A proline, the first of two in a row on a surface loop, lies amid the site considered here, with a helix bearing aromatic side chains and a short stretch of strand nearby. The target is an antibiotic biosynthesis monooxygenase from Hyphomonadaceae, possibly a single domain of it, and the binder is a nanobody. All structures are models, and every effect on binding is a prediction drawn from them rather than a measurement.

Target sequence: MLHVYAKITPKPEHYEHAKSAVEAIVPATVKETGCARFEFFTDPNSTTLHLVETWTDQTALDAHYAQPYTKKVFAAYQDWLAKPPEVQTMTRLA

Starting nanobody: QVQLVESGGGLVQAGGSLRLSCAASGSISESSNMGWYRQAPGKQRELVAAIVGAVFIMYADSVKGRFTLSRDNAKNTVYLQMNSLKPEDTAVYYCNVGQNGDYWGQGTQVTVSS

Structure prediction before any mutation:
């Protein structure tokens, strides 16, 4: 299993745009082959967005990145984010 | 556990070009951030260009259209092609790699003379 955490830091004026774009793709994403978890969160102050994801393998994650709806989000994010998404893989401890 | 080897810095006249490379060794995920930041004397380190998850590339506004970031996943190497260099591009350029951005290179000096 591949576990992924992503922290998304929108420009303040684009927070709602960045949030809505990912919310719109969640229903399709959770139906993708190899998607075991795709959960979307905000922080208490509504300034950063967070994804906790689980994929069966790298091939499943690569297929997600290749989806037209995912590419559309990435294209918009180039203008909306204050800094690059912070993406990291994780190992389950418990 | 990640070792970074930066190269390609130097002195160049305004309007010239340089290509920076940063080779990473060790365990690097294809979804790791890889990119370049720069720091001029007396200024804070700033983003130049970064690639995330092999598909997302972001450039600082000051370098868009002049700099091109590319990645060779087979070699765990990121390249920064810098064209149309200006004196304001003078800085130490640092490679940044890691699943959470933990690893920094030692920096390579880029000096653009007018």
């Amino acid at each position: 299993m591949l576990h992924v955490y992503a922290k998304i830091t929108p420009k303040p004026e684009h927070y709602e745009h960045a949030k809505s774009a990912v919310e719109a793709i969640v229903p399709a994403t959770v139906k993708e082959t190899g998607c075991a978890r795709f959960e979307f969160f905000t922080d208490p102050n509504s300034t950063t967005l967070h994804l906790v994801e689980t994929w069966t393998d790298q091939t499943a994650l690569d297929a997600h990145y290749a989806q037209p709806y995912t590419k559309k989000v990435f294209a918009a994010y180039q203008d909306w984010l204050a800094k690059p998404p912070e993406v990291q893989t994780m190992t389950r401890l418990a | 556990q990640v070792q970074l080897v930066e190269s390609g810095g130097g002195l160049v006249q305004a309007g010239g070009s340089l290509r920076l490379s940063c080779a990473a060794s060790g365990s690097i995920s294809e979804s790791s951030n890889m990119g370049w930041y720069r720091q001029a004397p007396g200024k804070q380190r700033e983003l130049v260009a970064a690639i995330v998850g092999a598909v997302f590339i972001m450039y600082a506004d000051s370098v868009k259209g002049r700099f091109t970031l590319s990645r060779d996943n087979a070699k765990n190497t990121v390249y920064l092609q810098m064209n149309s260099l200006k004196p304001e591009d003078t800085a130490v350029y640092y490679c940044n790699v890691g699943q959470n951005g933990d690893y920094w290179g030692q920096g390579t000096q880029v000096t653009v003379s007018s």

Numbering runs sequentially along each chain and follows no antibody scheme. In the starting design, which is the first running best, the binder's framework L47 and CDR2 residues A50, V52 and M58 rest on target K83, P84, P85 and V87. Binder V55 and F56, also in CDR2, meet the target's aromatic residues, while Q99 and N100 in CDR3 touch target Q88. All changes are made in the binder.

In trial 1, the F56E+I57V variant is predicted to associate with the target less readily than the running best. Beforehand, F56 lies against target F74, Y77, Q78 and P85, and I57 grazes Q78. The variant has no reliable pose, but placing a carboxylate in this largely nonpolar pocket is a plausible cause.

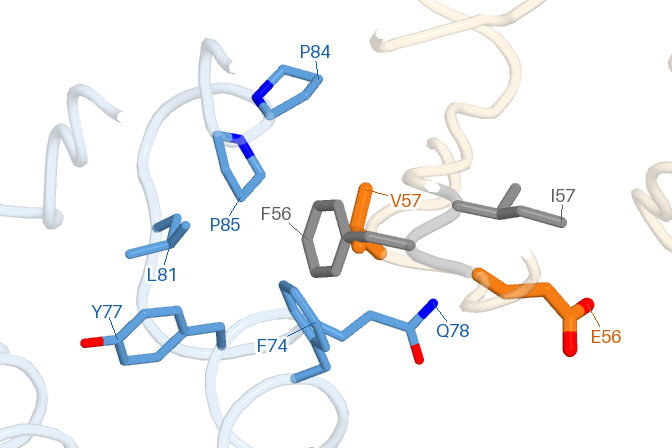
F56E+I57V near target F74, Y77, Q78 and P85, with old side chains gray, new ones orange and target residues blue. The close-ups each come from a single predicted structure, whose polar contacts are dashed; the description keeps to bonds found in a majority of the models.

Given S31R+M58W in trial 2, the variant is expected to surpass the running best. In CDR1, S31 only brushes target V87 and T89, whereas R31 reaches target Q58 and forms a salt bridge with D62. W58 keeps the methionine's contacts with target K83 and P84, presenting a broad ring well suited to stacking on proline. Elsewhere, binder V52 leaves target P85, the backbone of binder I57 hydrogen-bonds to Q78, and binder D61 pairs with target K11, although binder K64 brings a like charge close to it. Both changes are carried forward, their separate contributions unresolved.

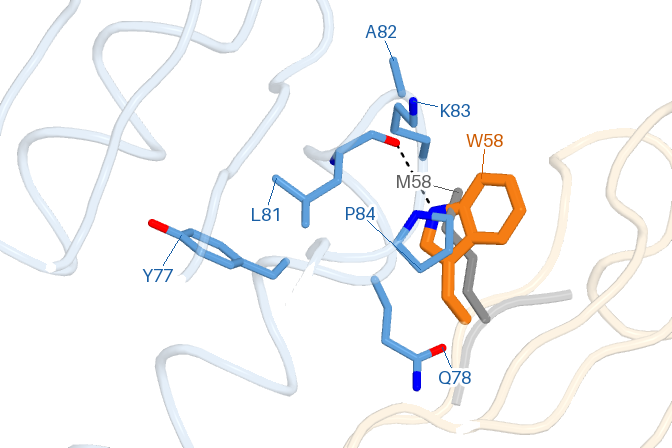
M58W beside target A82, K83 and P84.

For trial 3, with N33D+G53S, the verdict on predicted binding is an improvement. D33 in CDR1 gives up the asparagine's faint contact with target V87, and S53 in CDR2 lightly touches Y65 and V87, where glycine made no lasting contact. Binder V52 regains target P85 as A50 eases off P84. The gain may reflect a small reseating of CDR2, and both changes are kept.

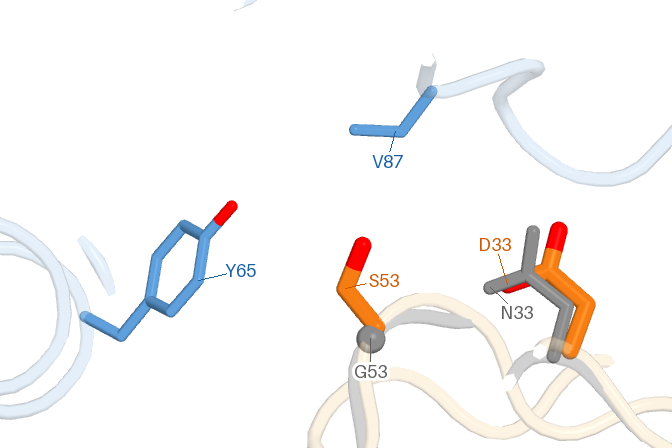
G53S+N33D with target Y65 and V87.

The R31Q+Y59K variant of trial 4 is modeled to associate about as readily as the running best. Q31 still lies against target Q58 but loses the salt bridge to D62. K59 drops the tyrosine's slight contact with target Q78, and binder V52 slips off P85. The salt bridge thus appears dispensable, at least in this pairing. Neither change is adopted.

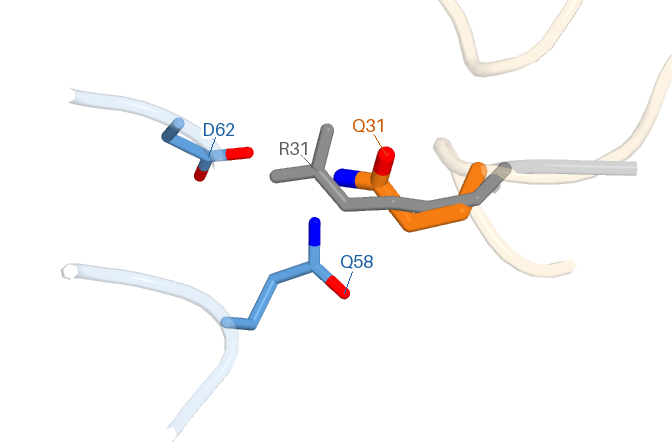
R31Q beside target Q58 and D62.

Given S53N+F56W in trial 5, binding is expected to fall short of the running best. N53 gains a hydrogen bond to target Y65 and packs against V87. However, W56 keeps F74 and P85 while losing Y77 and Q78, and binder V52 and V55 lose target P85 and F74, respectively. The larger side chains may lift CDR2 out of its close fit.

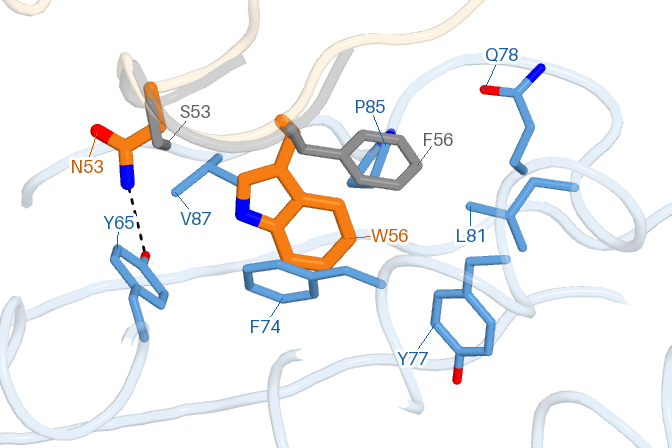
F56W+S53N among target Y65, F74, Y77, Q78, P85 and V87.

Trial 6 introduces V55I+W58F, and predicted binding worsens sharply. In the running best, V55 sits against target Y65 and F74, and W58 covers A82, K83 and P84. No dependable pose emerges for the variant. Both changes preserve hydrophobic character, which suggests that size and shape matter at one or both positions.

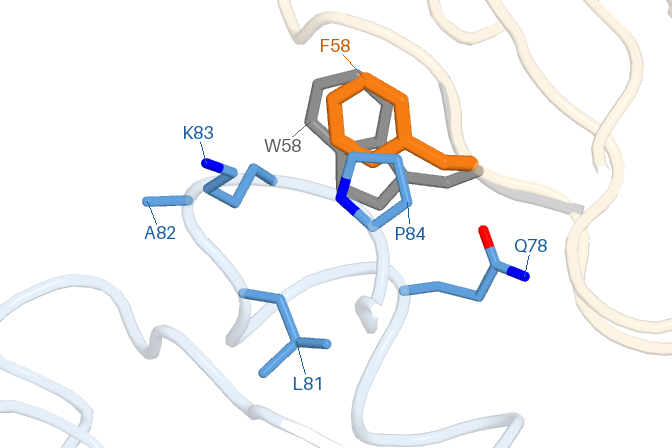
W58F, laid onto the earlier design's pose, beside target A82, K83 and P84.

In trial 7, the A50L+F56Y variant is predicted to associate less readily than the running best. L50 turns a marginal contact with target P84 into full packing. Y56 keeps F74 and P85 and hydrogen-bonds to the Q78 backbone, but no longer packs against Y77 or Q78. Binder Y59 and K64 also engage target Q78, while V55 loses F74. The new contacts apparently do not offset the loosened aromatic cluster.

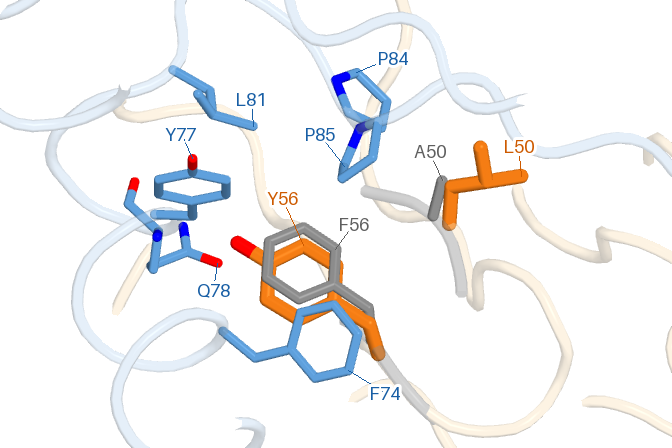
F56Y+A50L near target F74, Y77, Q78, P84 and P85.

Given M34V+I57T in trial 8, the variant is expected to bind better than the running best. Position 34 in CDR1 makes no sustained target contact before or after. T57 only grazes target Q78, to which the I57 backbone had been hydrogen-bonded. The contacts do not explain the gain, and both changes are carried forward.

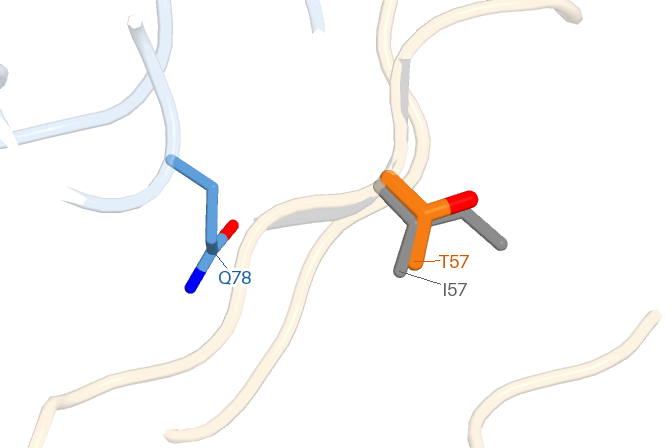
I57T beside target Q78.

With S32D+N100R in trial 9, the computed verdict is weaker binding. Neither position holds a steady contact with the target in either design, N100 having by now left target Q88. Altered charge or loop shape could be responsible, but the contacts offer no explanation.

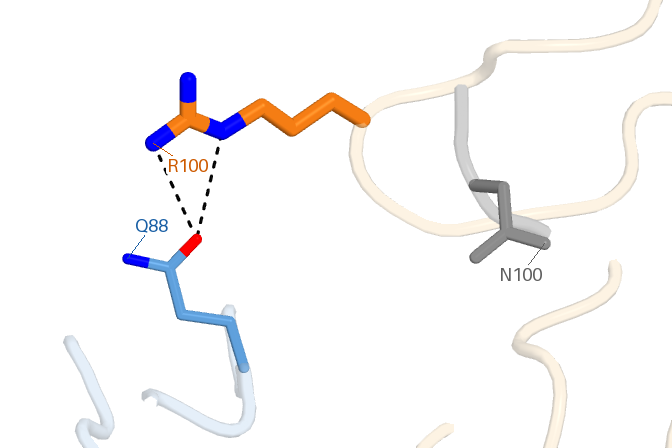
N100R near target Q88, with the old binder laid onto the new pose.

The W58H+Y59L variant of trial 10 is predicted to associate far less readily than the running best. It has no credible pose. Since Y59 has no steady target contact to lose, the likelier cause is histidine, a smaller and more polar cover for target A82, K83 and P84 than tryptophan.

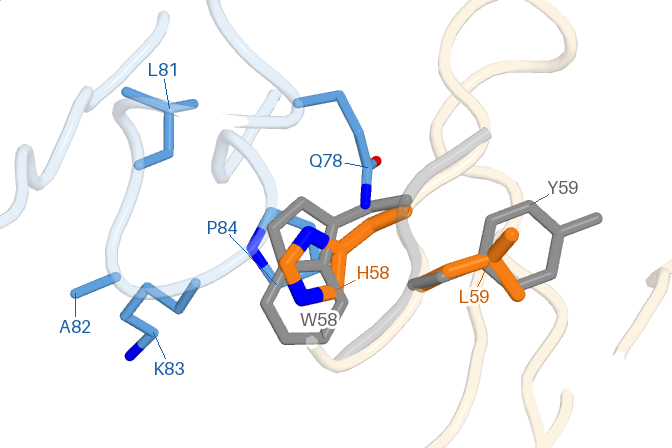
W58H+Y59L, laid onto the earlier design's pose, near target Q78, A82, K83 and P84.

Given R31E+D33E in trial 11, the variant is expected to trail the running best. E31 still meets target Q58 but cannot pair with D62, and E33 loses a light touch that D33 makes on V87. Because neutral glutamine is tolerated at position 31 in trial 4, repulsion from target D62 is a reasonable, though unisolated, explanation.

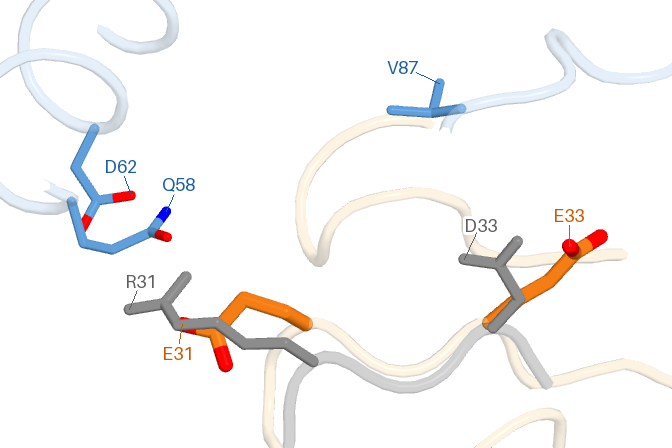
R31E+D33E with target Q58, D62 and V87.

For V52L+Y59F in trial 12, predicted binding is much worse. V52 spans target P85 and V87, whereas L52 shifts to P84 and P85 and releases the strand. Position 59 stays clear of the target in both designs. Valine's compact, branched shape seems to fit between loop and strand in a way that leucine does not.

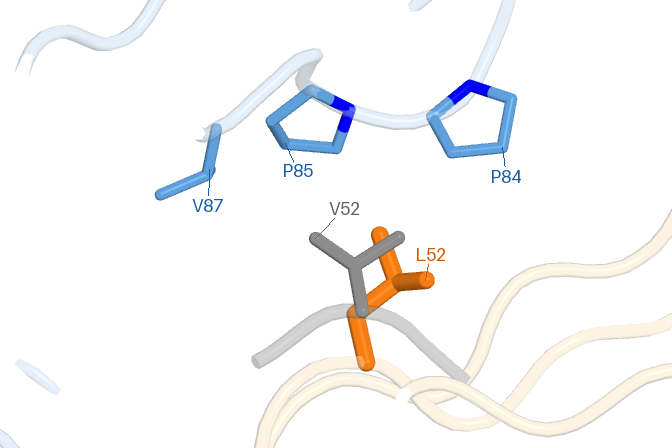
V52L against target P84, P85 and V87.

In trial 13, the R31H+W58Y variant is modeled to associate much less readily than the running best. The changes remove both the arginine that pairs with target D62 and the indole over A82, K83 and P84, and no trustworthy pose results. Phenylalanine, histidine and tyrosine at binder position 58 all share this outcome, which points to the tryptophan, although each comes with a second change.

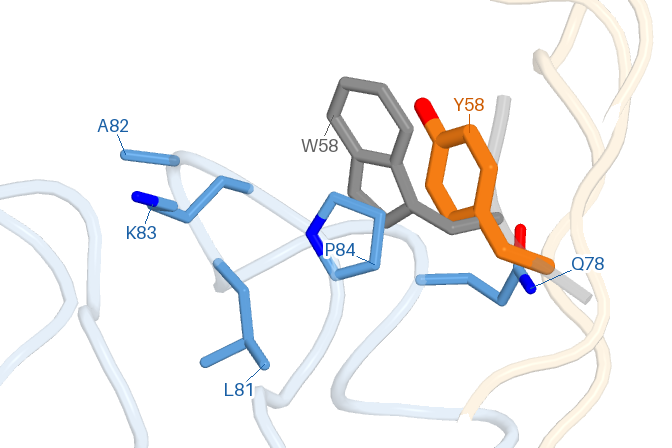
W58Y near target A82, K83 and P84.

Given R31Y+F56Y in trial 14, binding is expected to fall far below the running best. Y31 holds neither target Q58 nor D62, and Y56 retains only F74, losing Y77, Q78 and P85. The large effect may come from weakening the CDR1 and CDR2 footholds together.

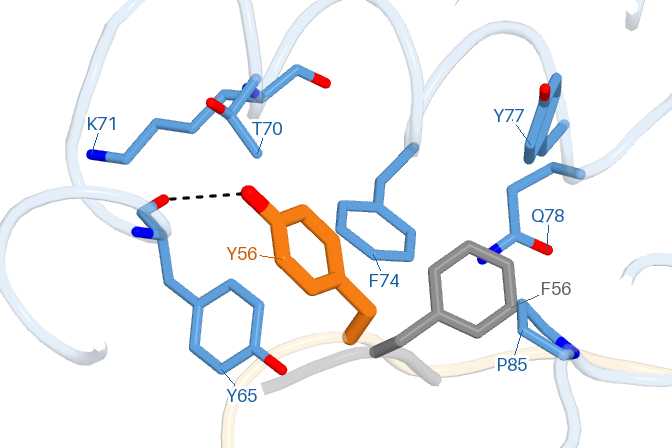
F56Y with target Y65, F74, Y77, Q78 and P85.

Trial 15 makes R31A+V55I, and the predicted verdict is a decline. Alanine is too short to reach target Q58 or D62, while I55 keeps the valine's contacts with Y65 and F74. The visible loss is therefore at position 31. V55I also retains a pose here, hinting that W58F accounts for much of the larger drop in trial 6.

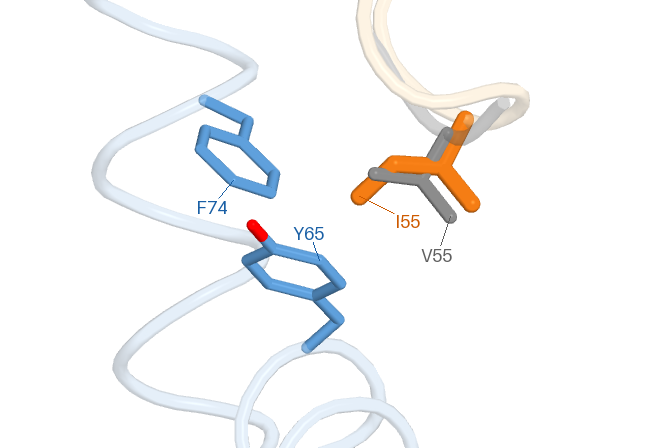
V55I beside target Y65 and F74.

The D33G+V52I variant of trial 16 is predicted to associate less readily than the running best. G33 loses the slight contact with target V87 and may make CDR1 more flexible. I52 keeps V87 but trades P85 for P84, suggesting that even one extra carbon disturbs the fit.

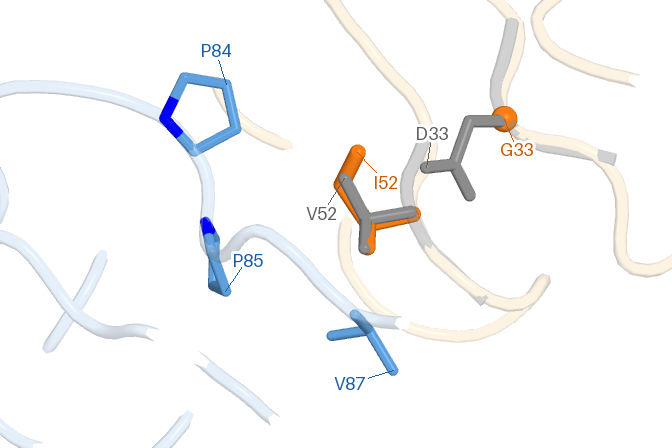
V52I+D33G near target P84, P85 and V87.

Given V52I+F56Y in trial 17, the variant is expected to fall short of the running best. I52 again exchanges target P85 for P84. Y56 keeps F74, Y77 and P85 and hydrogen-bonds to the Y77 backbone, but loses Q78. As in trial 7, a bond to the target backbone does not appear to make up for the altered packing.

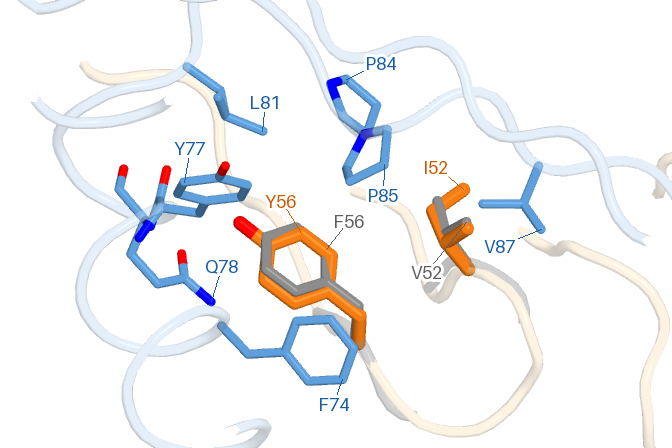
F56Y+V52I among target F74, Y77, Q78, P84, P85 and V87.

With R31N+Y59S in trial 18, predicted binding worsens. N31 scarcely reaches target Q58 and makes no bridge to D62. Position 59 remains out of contact, and binder T57 gains a hydrogen bond to target Q78. Asparagine is one carbon shorter than the tolerated glutamine, so reach may matter at position 31, though Y59S could also contribute.

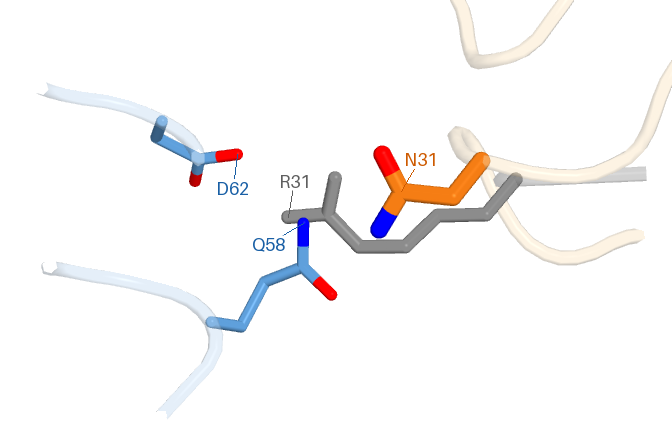
R31N beside target Q58 and D62.

In trial 19, the F56K+Y59R variant is predicted to associate far less readily than the running best. Y59 has no steady contact to give up, but lysine replaces the ring nestled among target F74, Y77, Q78 and P85, and no reliable pose is found. Together with trial 1, this suggests that the pocket accepts a charge of neither sign.

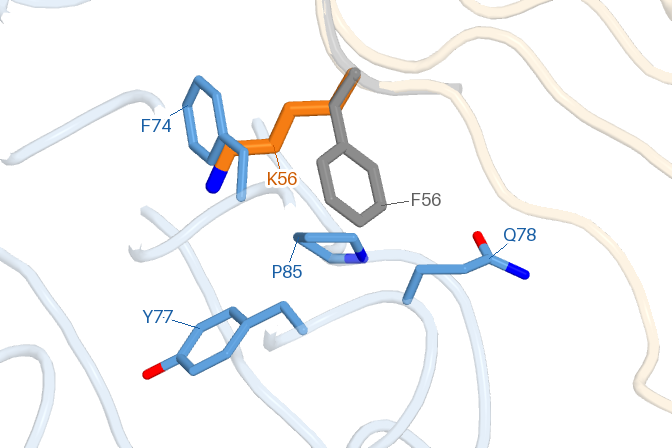
F56K, laid onto the earlier design's pose, among target F74, Y77, Q78 and P85.

The best design overall is that of trial 8, carrying S31R+N33D+M34V+G53S+I57T+M58W. It is predicted to bind far better than the starting nanobody, with moderate confidence in the modeled interface.

Final nanobody: QVQLVESGGGLVQAGGSLRLSCAASGSISERSDVGWYRQAPGKQRELVAAIVSAVFTWYADSVKGRFTLSRDNAKNTVYLQMNSLKPEDTAVYYCNVGQNGDYWGQGTQVTVSS

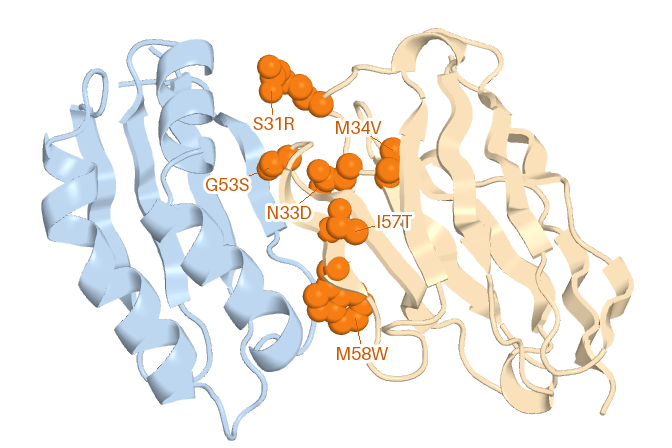
The final complex, with the target pale blue, the binder pale orange and side chains that differ from the start as orange spheres.

The predictions favor a binder that grips this target mainly through closely fitted, nonpolar CDR2 side chains. They favor phenylalanine at position 56 for target F74, Y77, Q78 and P85, and tryptophan at 58 for A82, K83 and P84, with binder L47 also on P84. Valine suits position 52, between target P85 and V87, and position 55, against Y65 and F74. At the rim, position 31 does best with a long polar side chain reaching target Q58, either arginine, which also pairs with D62, or glutamine. In the final model, binder D61 pairs with target K11, and binder K64, though close to that same lysine, bonds to D79 and the Q78 backbone. These framework positions are untested.

Because changes always come in pairs, each preference is an inference. The predictions disfavor charge or added bulk at position 56, smaller rings at 58, larger side chains at 52, and short, acidic or aromatic residues at 31. They also argue against trading close packing in CDR2 for an extra hydrogen bond.